# Designing a minibinder against a clostridial thioesterase domain

Our target is a thioesterase domain-containing protein from Clostridia, possibly just one domain of it. The site is a largely hydrophobic surface where helices meet strands and loops.

The target sequence: MKKKGVLPLLNPTFKECSFEKKELTLAFKVMDWELNPEGGLHGGMIVSGFDITFGLLCHYFSQPNMVCTVNLSTTFIQPVLPSDTVEYHARIISQGKNVVAMTGEAQLKRGNILAATASTTFMILNKILEIPNKNDSLVKI

Our starting binder, a helical protein of 64 residues: MTDEEAAEYLAAIDEADDAEDFELLILAEMRLGNEPDDDGRARIRAVLREARRRRERRLARRNR

Here is the predicted structure of the unmutated complex.
């Protein structure tokens, strides 16, 4: 059967993390269905890779509270090709009571080429959100 | 996730330092996101809830 949810469709792999630095890196292999008509990776798919990576990082350091994206700004620098694997490096730069600020870079595995940068703010929700009849494969939004 | 896998995972969480705990929880979240079966997801969620409970208690002891 078809996979459900953004995470299984994009199917990232774990690369590395640093508890001390509050960093996480996930790798996403480019898939044909993610391509724009010009043959490069759709910019929205890069934003999704960032949001997934930021979400997992933010949730770990904010648990047991749920988190949600408030904003996410991405700058596209180099095209991403069908054969590429994109490594999303995420880092917490500031963590307050209710808000977490993070920055990230999307780098191409074939030569550590910088494809995009991002900055984001997540909100820490004041309670553990349990969604009894929702698809829990979705980490956040 | 089998009962044996869950027991091994939770035992690893019990012995983990902060860096190991971070990696183990990320890997479990990713496994949850990739699990197609509703019963399989429920089992992984239960394991994650227990892992988080153990982590929270460990952190509370350190902040005493």
């Amino acid at each position: 059967m078809k996979k459900k949810g953004v995470l299984p469709l994009l199917n990232p792999t774990f690369k590395e993390c640093s508890f001390e630095k509050k960093e996480l890196t996930l790798a996403f292999k480019v898939m044909d269905w993610e391509l724009n008509p010009e043959g490069g990776l759709h910019g929205g798919m890069i934003v999704s890779g960032f949001d997934i990576t930021f979400g997992l990082l933010c949730h770990y350091f904010s648990q047991p509270n749920m988190v949600c994206t408030v904003n996410l700004s991405t700058t596209f620098i180099q095209p991403v090709l069908p054969s590429d694997t994109v490594e999303y490096h995420a880092r917490i730069i500031s963590q307050g009571k209710n808000v977490v600020a993070m920055t990230g870079e999307a780098q191409l595995k074939r030569g550590n080429i910088l494809a995009a940068t991002a900055s984001t703010t997540f909100m820490i929700l004041n309670k553990i959100l349990e969604i009894p009849n929702k698809n829990d494969s979705l980490v956040k939004i | 996730m089998t009962d044996e896998e869950a027991a091994e995972y939770l035992a690893a969480i019990d012995e983990a330092d902060d860096a190991e705990d971070f990696e183990l929880l990320i890997l479990a979240e990713m496994r949850l996101g990739n699990e197609p079966d509703d019963d399989g997801r429920a089992r992984i969620r239960a394991v994650l809830r227990e892992a988080r409970r153990r982590r929270e208690r460990r952190l509370a002891r350190r902040n005493r």

The structures and outcomes we will see are computed, so take them as likely but unverified predictions.

The binder's second helix lies across target residues including Phe14, Phe19, Leu56 and Tyr60, and its third helix reaches target Gln63. We compare each variant with the baseline, the best design up to that point.

## Gly33Gln + Arg55His

We begin with Gly33Gln + Arg55His, which ranks worse. Binder Gly33, on the second helix, only grazes target Leu7 and Pro8, whereas the glutamine meets target Cys17 and Phe19 because the binder now sits differently. On the third helix, Arg55's contact with target Gln63 gives way to a histidine brushing target Pro12. With the pose changed, we cannot separate the two effects.

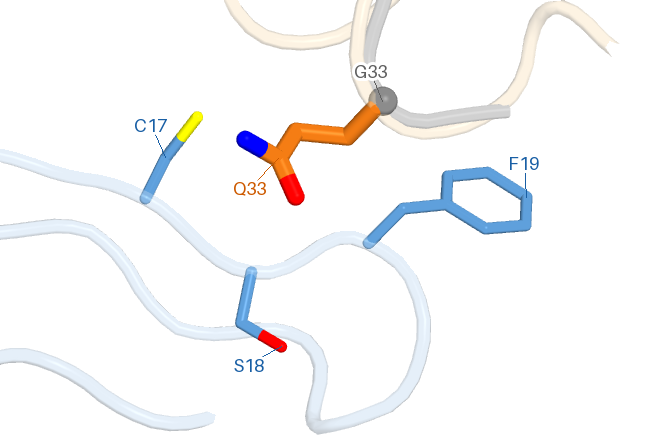
Gly33Gln near target Cys17, Ser18 and Phe19, with the old binder laid onto the new pose, the old residue gray, the new one orange and the target blue. These views use one predicted model apiece and draw its polar contacts as dashes; a bond that most other predictions lack is treated as absent in the text.

## Asp18Ile + Asp21Leu

Asp18Ile + Asp21Leu gives a poorer predicted binder. Both sit early in the second helix. Isoleucine keeps the contact with target Phe19, but leucine cannot replace Asp21's hydrogen bond to target Tyr60, and the pose shifts. Losing that polar partner may cost more than the added hydrophobic surface returns.

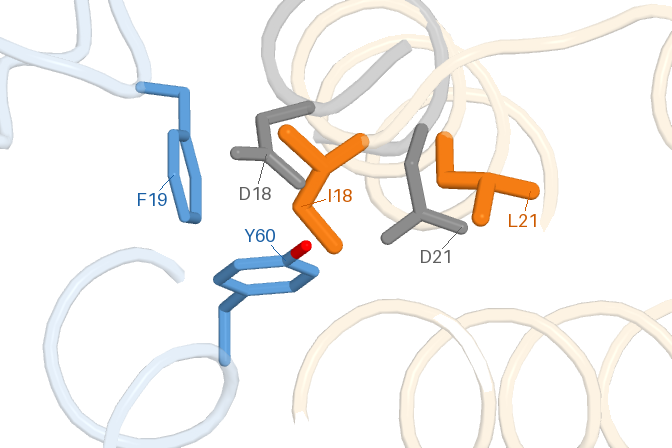
Asp18Ile + Asp21Leu beside target Phe19 and Tyr60.

## Phe22Glu

With Phe22Glu, predicted binding is far weaker. Binder Phe22 nestles among target Cys17, Ser18, Phe19, Glu23, Leu57, Tyr60 and Phe61, and with glutamate there the binder cannot be placed reliably. We have probably traded a well-buried ring for a charge that is costly to strip of water.

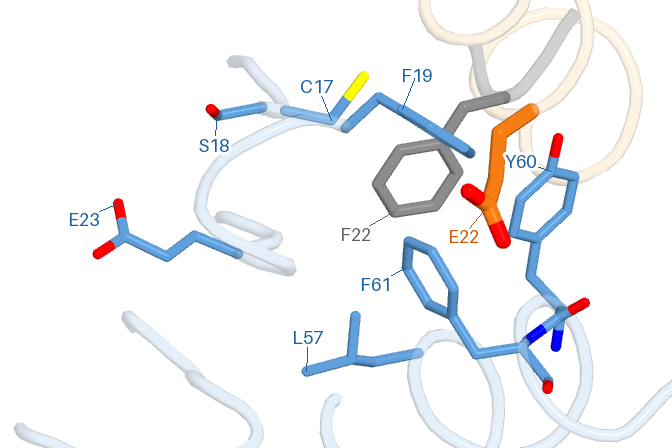
Phe22Glu laid onto the earlier pose, among target Cys17, Phe19, Leu57, Tyr60 and Phe61.

## Met30Val + Pro36Asp

Met30Val + Pro36Asp ranks better and becomes the baseline. Binder Met30, on the second helix, lies against target Pro12, Thr13, Phe14 and Leu26, which the shorter valine only skims. Position 36, in a loop, makes no lasting target contact either way.

The pose shifts: binder Glu23 reaches target Cys17, and hydrogen bonds form from the binder's Phe22 backbone to target Tyr60 and from binder Asn34 to target Asn11. A smaller residue 30 may let the helix settle, though the loop mutation could contribute.

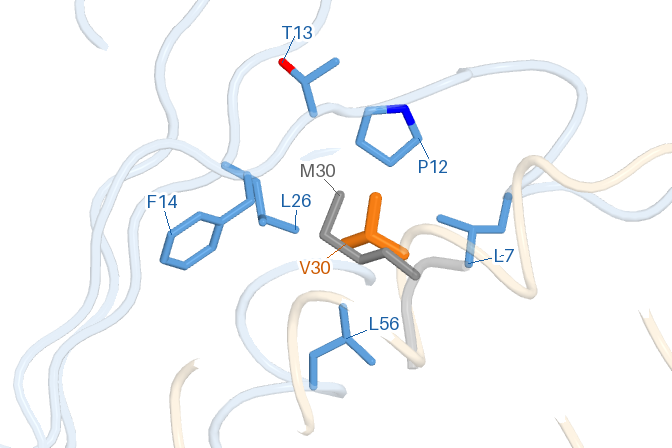
Met30Val facing target Pro12, Thr13, Phe14 and Leu26.

## Gly33Pro + Arg55Gln

The calculation strongly disfavors Gly33Pro + Arg55Gln. Proline makes firmer contact than glycine with target Leu7 and Pro8, and glutamine hydrogen-bonds to target Tyr60 and Gln63. Yet the binder's Phe22 backbone bond is lost, as is Asn34's hold on target Asn11 and Pro12. Proline lacks the backbone NH a helix needs, so local distortion is one plausible cause.

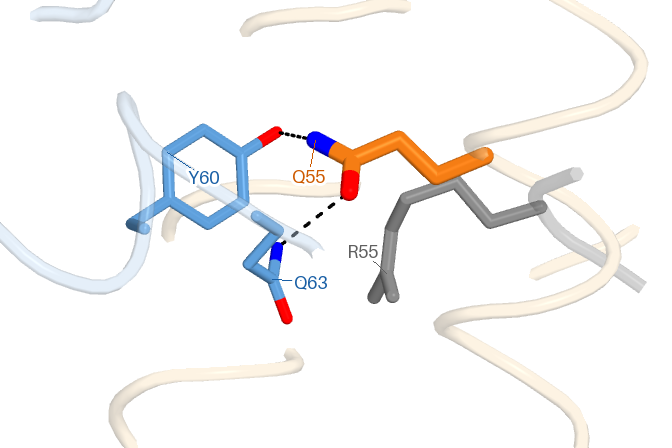
Arg55Gln beside target Tyr60 and Gln63.

## Val30Met + Leu48Ala

Val30Met + Leu48Ala ranks far worse. Methionine restores fuller contact with target Pro12, Thr13 and Leu26, but the pose shifts and the contacts that arrived with the baseline at binder Phe22, Glu23 and Asn34 disappear, despite new ones elsewhere. Binder position 48, on the third helix, stays clear of the target, although shrinking it might loosen the binder's own core.

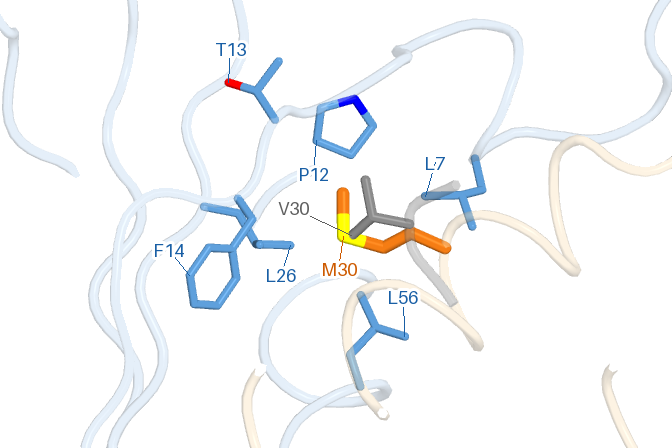
Val30Met against target Pro12, Thr13, Leu26 and Leu56.

## Glu29Leu + Arg45Ser

Glu29Leu + Arg45Ser leaves the ranking about the same, so we keep the baseline. On the second helix, leucine rests against target Leu56 as glutamate does, perhaps because glutamate's carbon stem already supplies the useful surface. On the third, serine retains only a trace of arginine's contact with target Ile131. The binder's Phe22 backbone bond also goes, with no evident net cost.

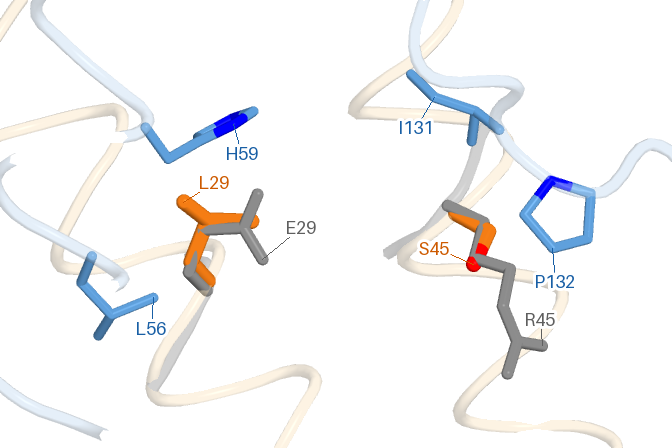
Glu29Leu + Arg45Ser with target Leu56, His59, Ile131 and Pro132.

## Val30Met + Gly33Ala

Predicted binding is weaker for Val30Met + Gly33Ala. Alanine meets target Leu7, and methionine again presses against the target from Pro12 to Phe14. The same contacts at binder Phe22, Glu23 and Asn34 vanish again. Both returns to methionine keep Asp36 and still fare worse, which points toward valine being useful, although neither tests it alone.

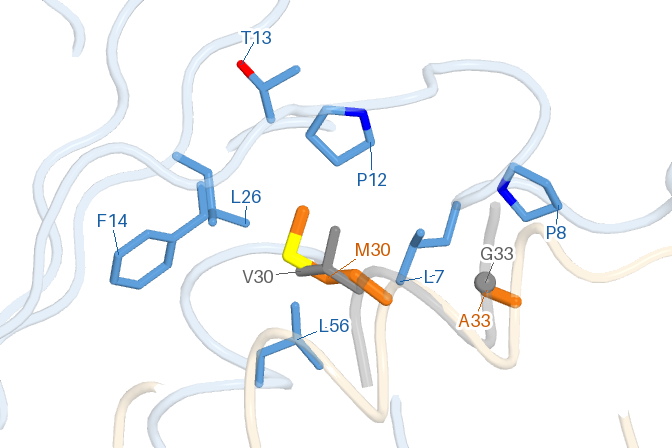
Val30Met + Gly33Ala near target Leu7, Pro12, Phe14 and Leu26.

## Phe22Lys

Phe22Lys is predicted to destabilize the complex greatly. The ring's contacts with target Phe19, Tyr60 and Phe61 give way to no dependable binding arrangement. Since both charges fare badly here, the likely problem is losing a flat, nonpolar group that fits the pocket.

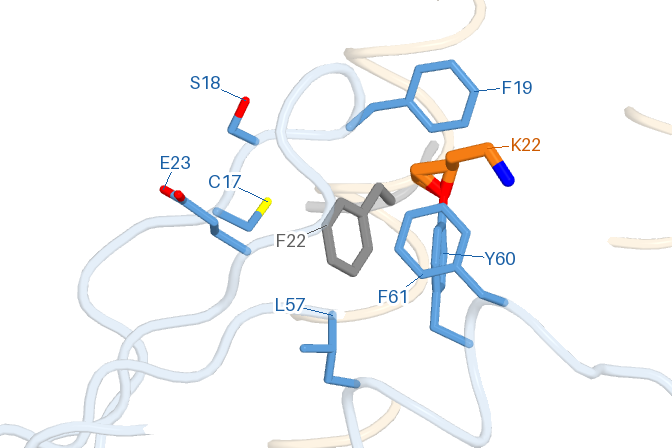
Phe22Lys amid target Phe19, Leu57, Tyr60 and Phe61.

## Glu23Ser + Arg52Gln

Glu23Ser + Arg52Gln makes a much poorer predicted binder. Binder Glu23, on the second helix, lies along target Phe14 and Cys17, which serine scarcely reaches. Binder Arg52, on the third, has no stable partner in this baseline, and glutamine only brushes target Pro64, Leu129 and Ile131. Lost reach at position 23 may matter, though both mutations could also affect the binder's helices.

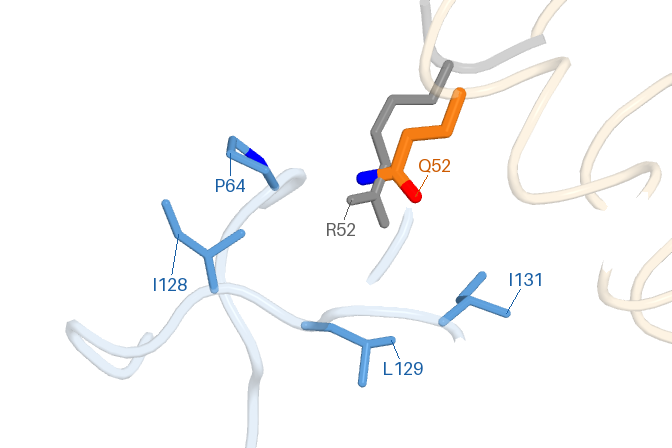
Arg52Gln near target Pro64, Ile128, Leu129 and Ile131.

## Glu23Asp + Arg41Asn

Glu23Asp + Arg41Asn also ranks far worse, and its placement on the target is uncertain. Aspartate keeps the charge but shortens the side chain that reached target Phe14 and Cys17. Binder Arg41, on the third helix, has no regular target contact to lose. Both replacements are weaker helix formers, so either could contribute.

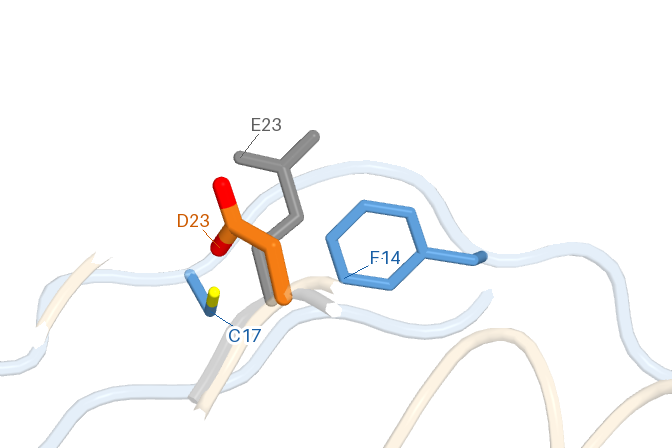
Glu23Asp beside target Phe14 and Cys17.

## Phe22Asn + Glu56Tyr

Phe22Asn + Glu56Tyr is heavily disfavored by the calculation, with no trustworthy pose. Binder Glu56, on the third helix, only grazes target Pro64, so we learn little about tyrosine there. Given the single mutations at position 22, the likelier cause is putting a small polar amide among the target's aromatic rings.

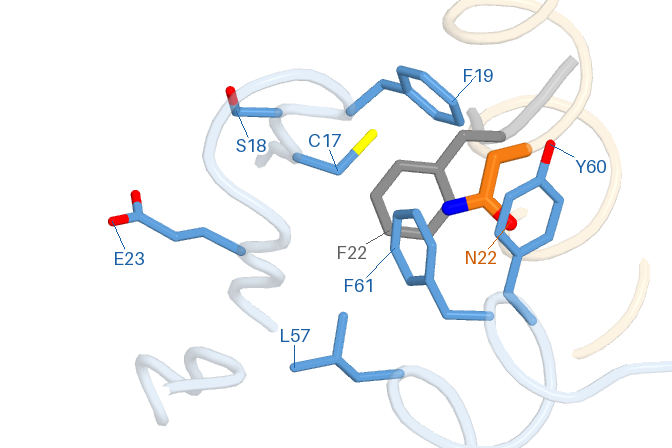
Phe22Asn laid onto the earlier pose, among target Phe19, Leu57, Tyr60 and Phe61.

## Glu23Arg + Ala42Arg

For Glu23Arg + Ala42Arg, predicted binding is essentially unchanged, and the baseline stays. Arginine at position 23 keeps the contacts with target Phe14 and Cys17 despite reversing the charge. At position 42, on the third helix, alanine's faint contact with target Lys134 disappears. Set beside serine and aspartate, this suggests that length matters more than charge at position 23.

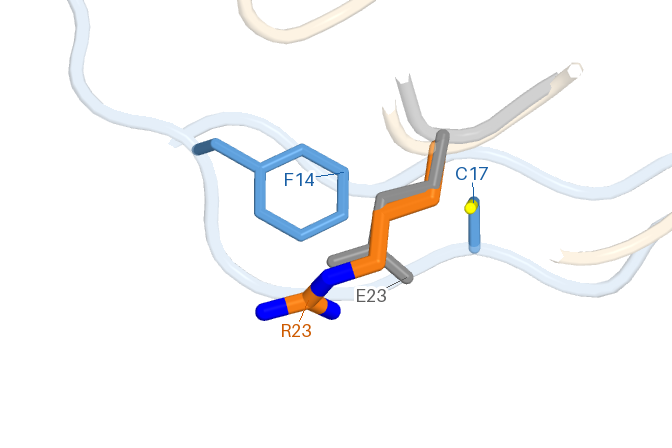
Glu23Arg alongside target Phe14 and Cys17.

## Ala19Leu + Arg55Tyr

With Ala19Leu + Arg55Tyr, the design ranks far worse. On the second helix, leucine loses alanine's light contact with target Phe19 and Glu20. Tyrosine keeps arginine's contact with target Gln63 and adds target Tyr60, but binder Phe22, Glu23 and Asn34 each lose an interaction. The local gain may come at the expense of the second helix's fit.

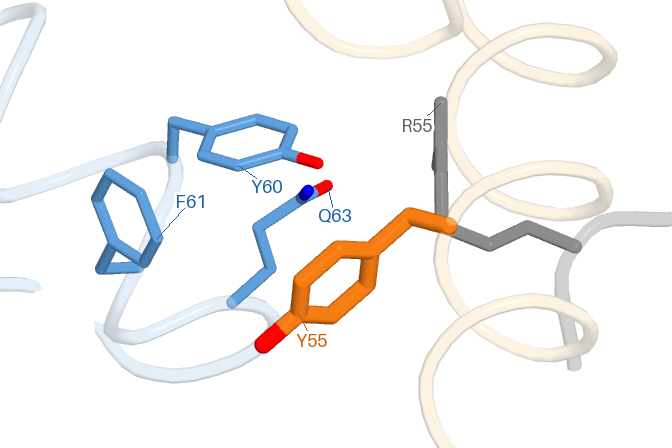
Arg55Tyr beside target Tyr60, Phe61 and Gln63.

## Glu56Ala

Glu56Ala is a better predicted binder, and we carry it forward. Alanine gives up glutamate's slight contact with target Pro64, while neighboring binder Arg55 gains a hydrogen bond to target Tyr60. That bond also appears in variants that do not improve, so the contacts leave the gain partly unexplained. Alanine's preference for helices may help.

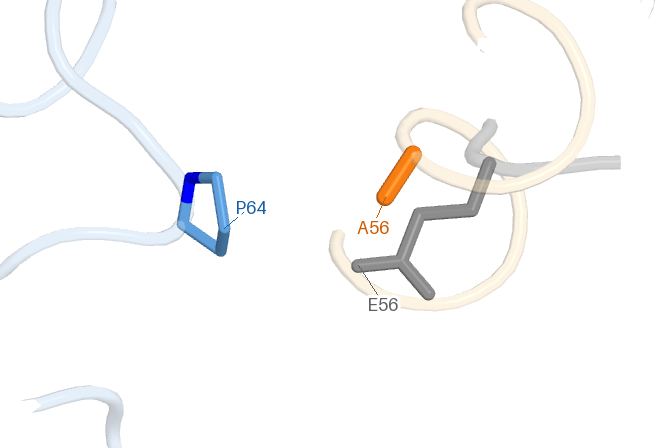
Glu56Ala near target Pro64.

## Leu25Met + Gly33Leu

Leu25Met + Gly33Leu is predicted to stabilize the complex and becomes the baseline. On the second helix, methionine keeps leucine's contact with target Tyr60. Leu33 settles against target Leu7 and Pro12, where glycine offers almost nothing. The gain comes despite losing a hydrogen bond from binder Arg52 to target Gln63.

Leucine combines hydrophobic reach with good helix formation, which glutamine, proline and alanine do not offer together. That is a reasonable explanation, but the credit belongs to the pair.

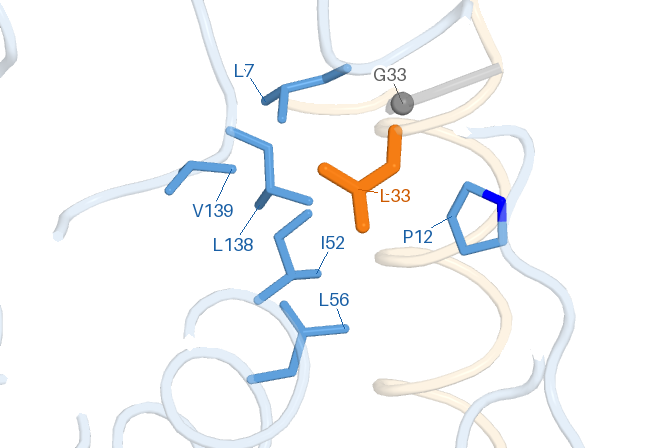
Gly33Leu near target Leu7, Pro12, Ile52 and Leu56.

## Met25Trp + Arg45Lys

Met25Trp + Arg45Lys ranks about level with the baseline, which we retain. Tryptophan extends beyond methionine's contact with target Tyr60 to reach target Leu56 and His59, while position 45 stays off the target. Binder Phe22 loses target Leu57, Arg52 loses target His59, and Arg55 loses its hydrogen bond to target Tyr60. The gains and losses may simply cancel.

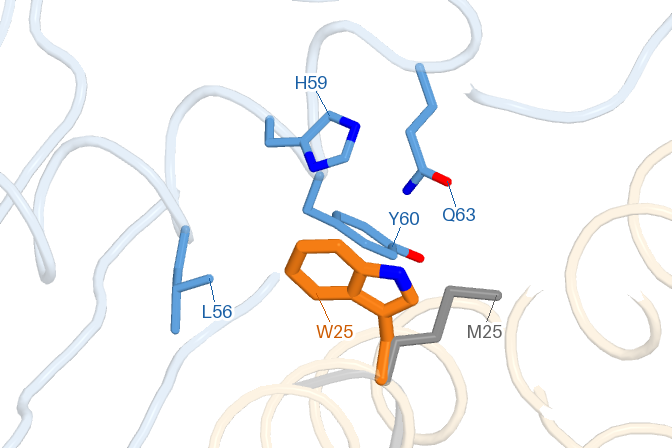
Met25Trp beside target Leu56, His59, Tyr60 and Gln63.

## Phe22Tyr + Asn34Pro

Predicted binding is far weaker with Phe22Tyr + Asn34Pro, and no pose is convincing. Tyrosine adds a hydroxyl to the ring lying against target Leu57, Tyr60 and Phe61. Proline replaces the asparagine that touches target Asn11 and hydrogen-bonds to the backbone of target Pro12, and it may distort the second helix. Either mutation could be responsible.

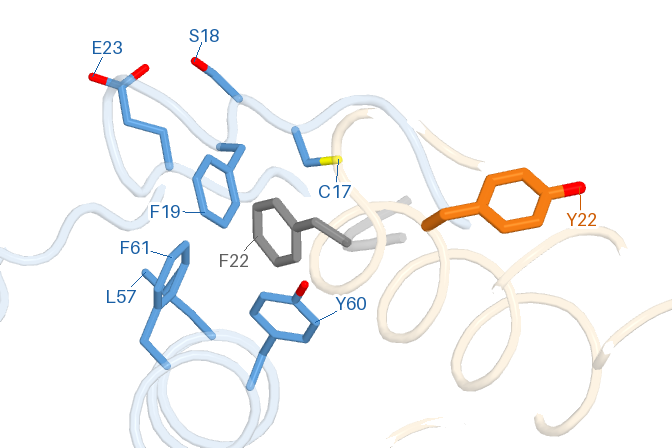
Phe22Tyr laid onto the earlier pose, among target Phe19, Leu57, Tyr60 and Phe61.

## The resulting design

The best design overall carries Leu25Met + Met30Val + Gly33Leu + Pro36Asp + Glu56Ala. It ranks far better than the start, and its interface is predicted with confidence.

Its sequence: MTDEEAAEYLAAIDEADDAEDFELMILAEVRLLNEDDDDGRARIRAVLREARRRRARRLARRNR

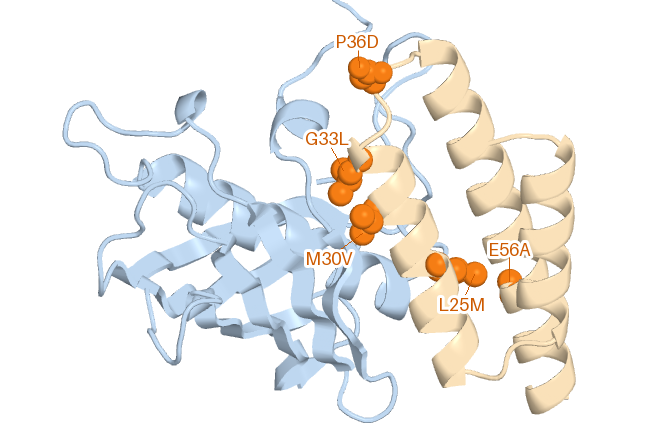
The final complex, with the target pale blue, the binder pale orange and the side chains that differ from the start as orange spheres.

## What this target wants

The predictions favor a second helix anchored by phenylalanine at binder position 22, among target Phe19, Leu57, Tyr60 and Phe61. Binder Ile26 and Leu27, never varied, continue the hydrophobic face over target Phe14. Position 23 appears to need a long side chain of either charge, while position 25 accommodates several large hydrophobic residues against target Tyr60.

Farther along, the favored designs have compact valine at position 30 and leucine at position 33, the latter facing target Leu7 and Pro12. They keep hydrogen bonds from binder Asp21 and Arg55 to target Tyr60, and from binder Asn34 to the target's Pro12 backbone. Alanine is favored over glutamate at binder position 56, and positions 29 and 45 seem tolerant.

The calculations argue most clearly against charge at binder position 22. Paired mutations also caution against polar residues there, short side chains at 23, methionine at 30, proline at 33 or 34, and replacing Asp21 or Arg55. Throughout, an added contact is worth judging by what happens to the fit of the whole helix.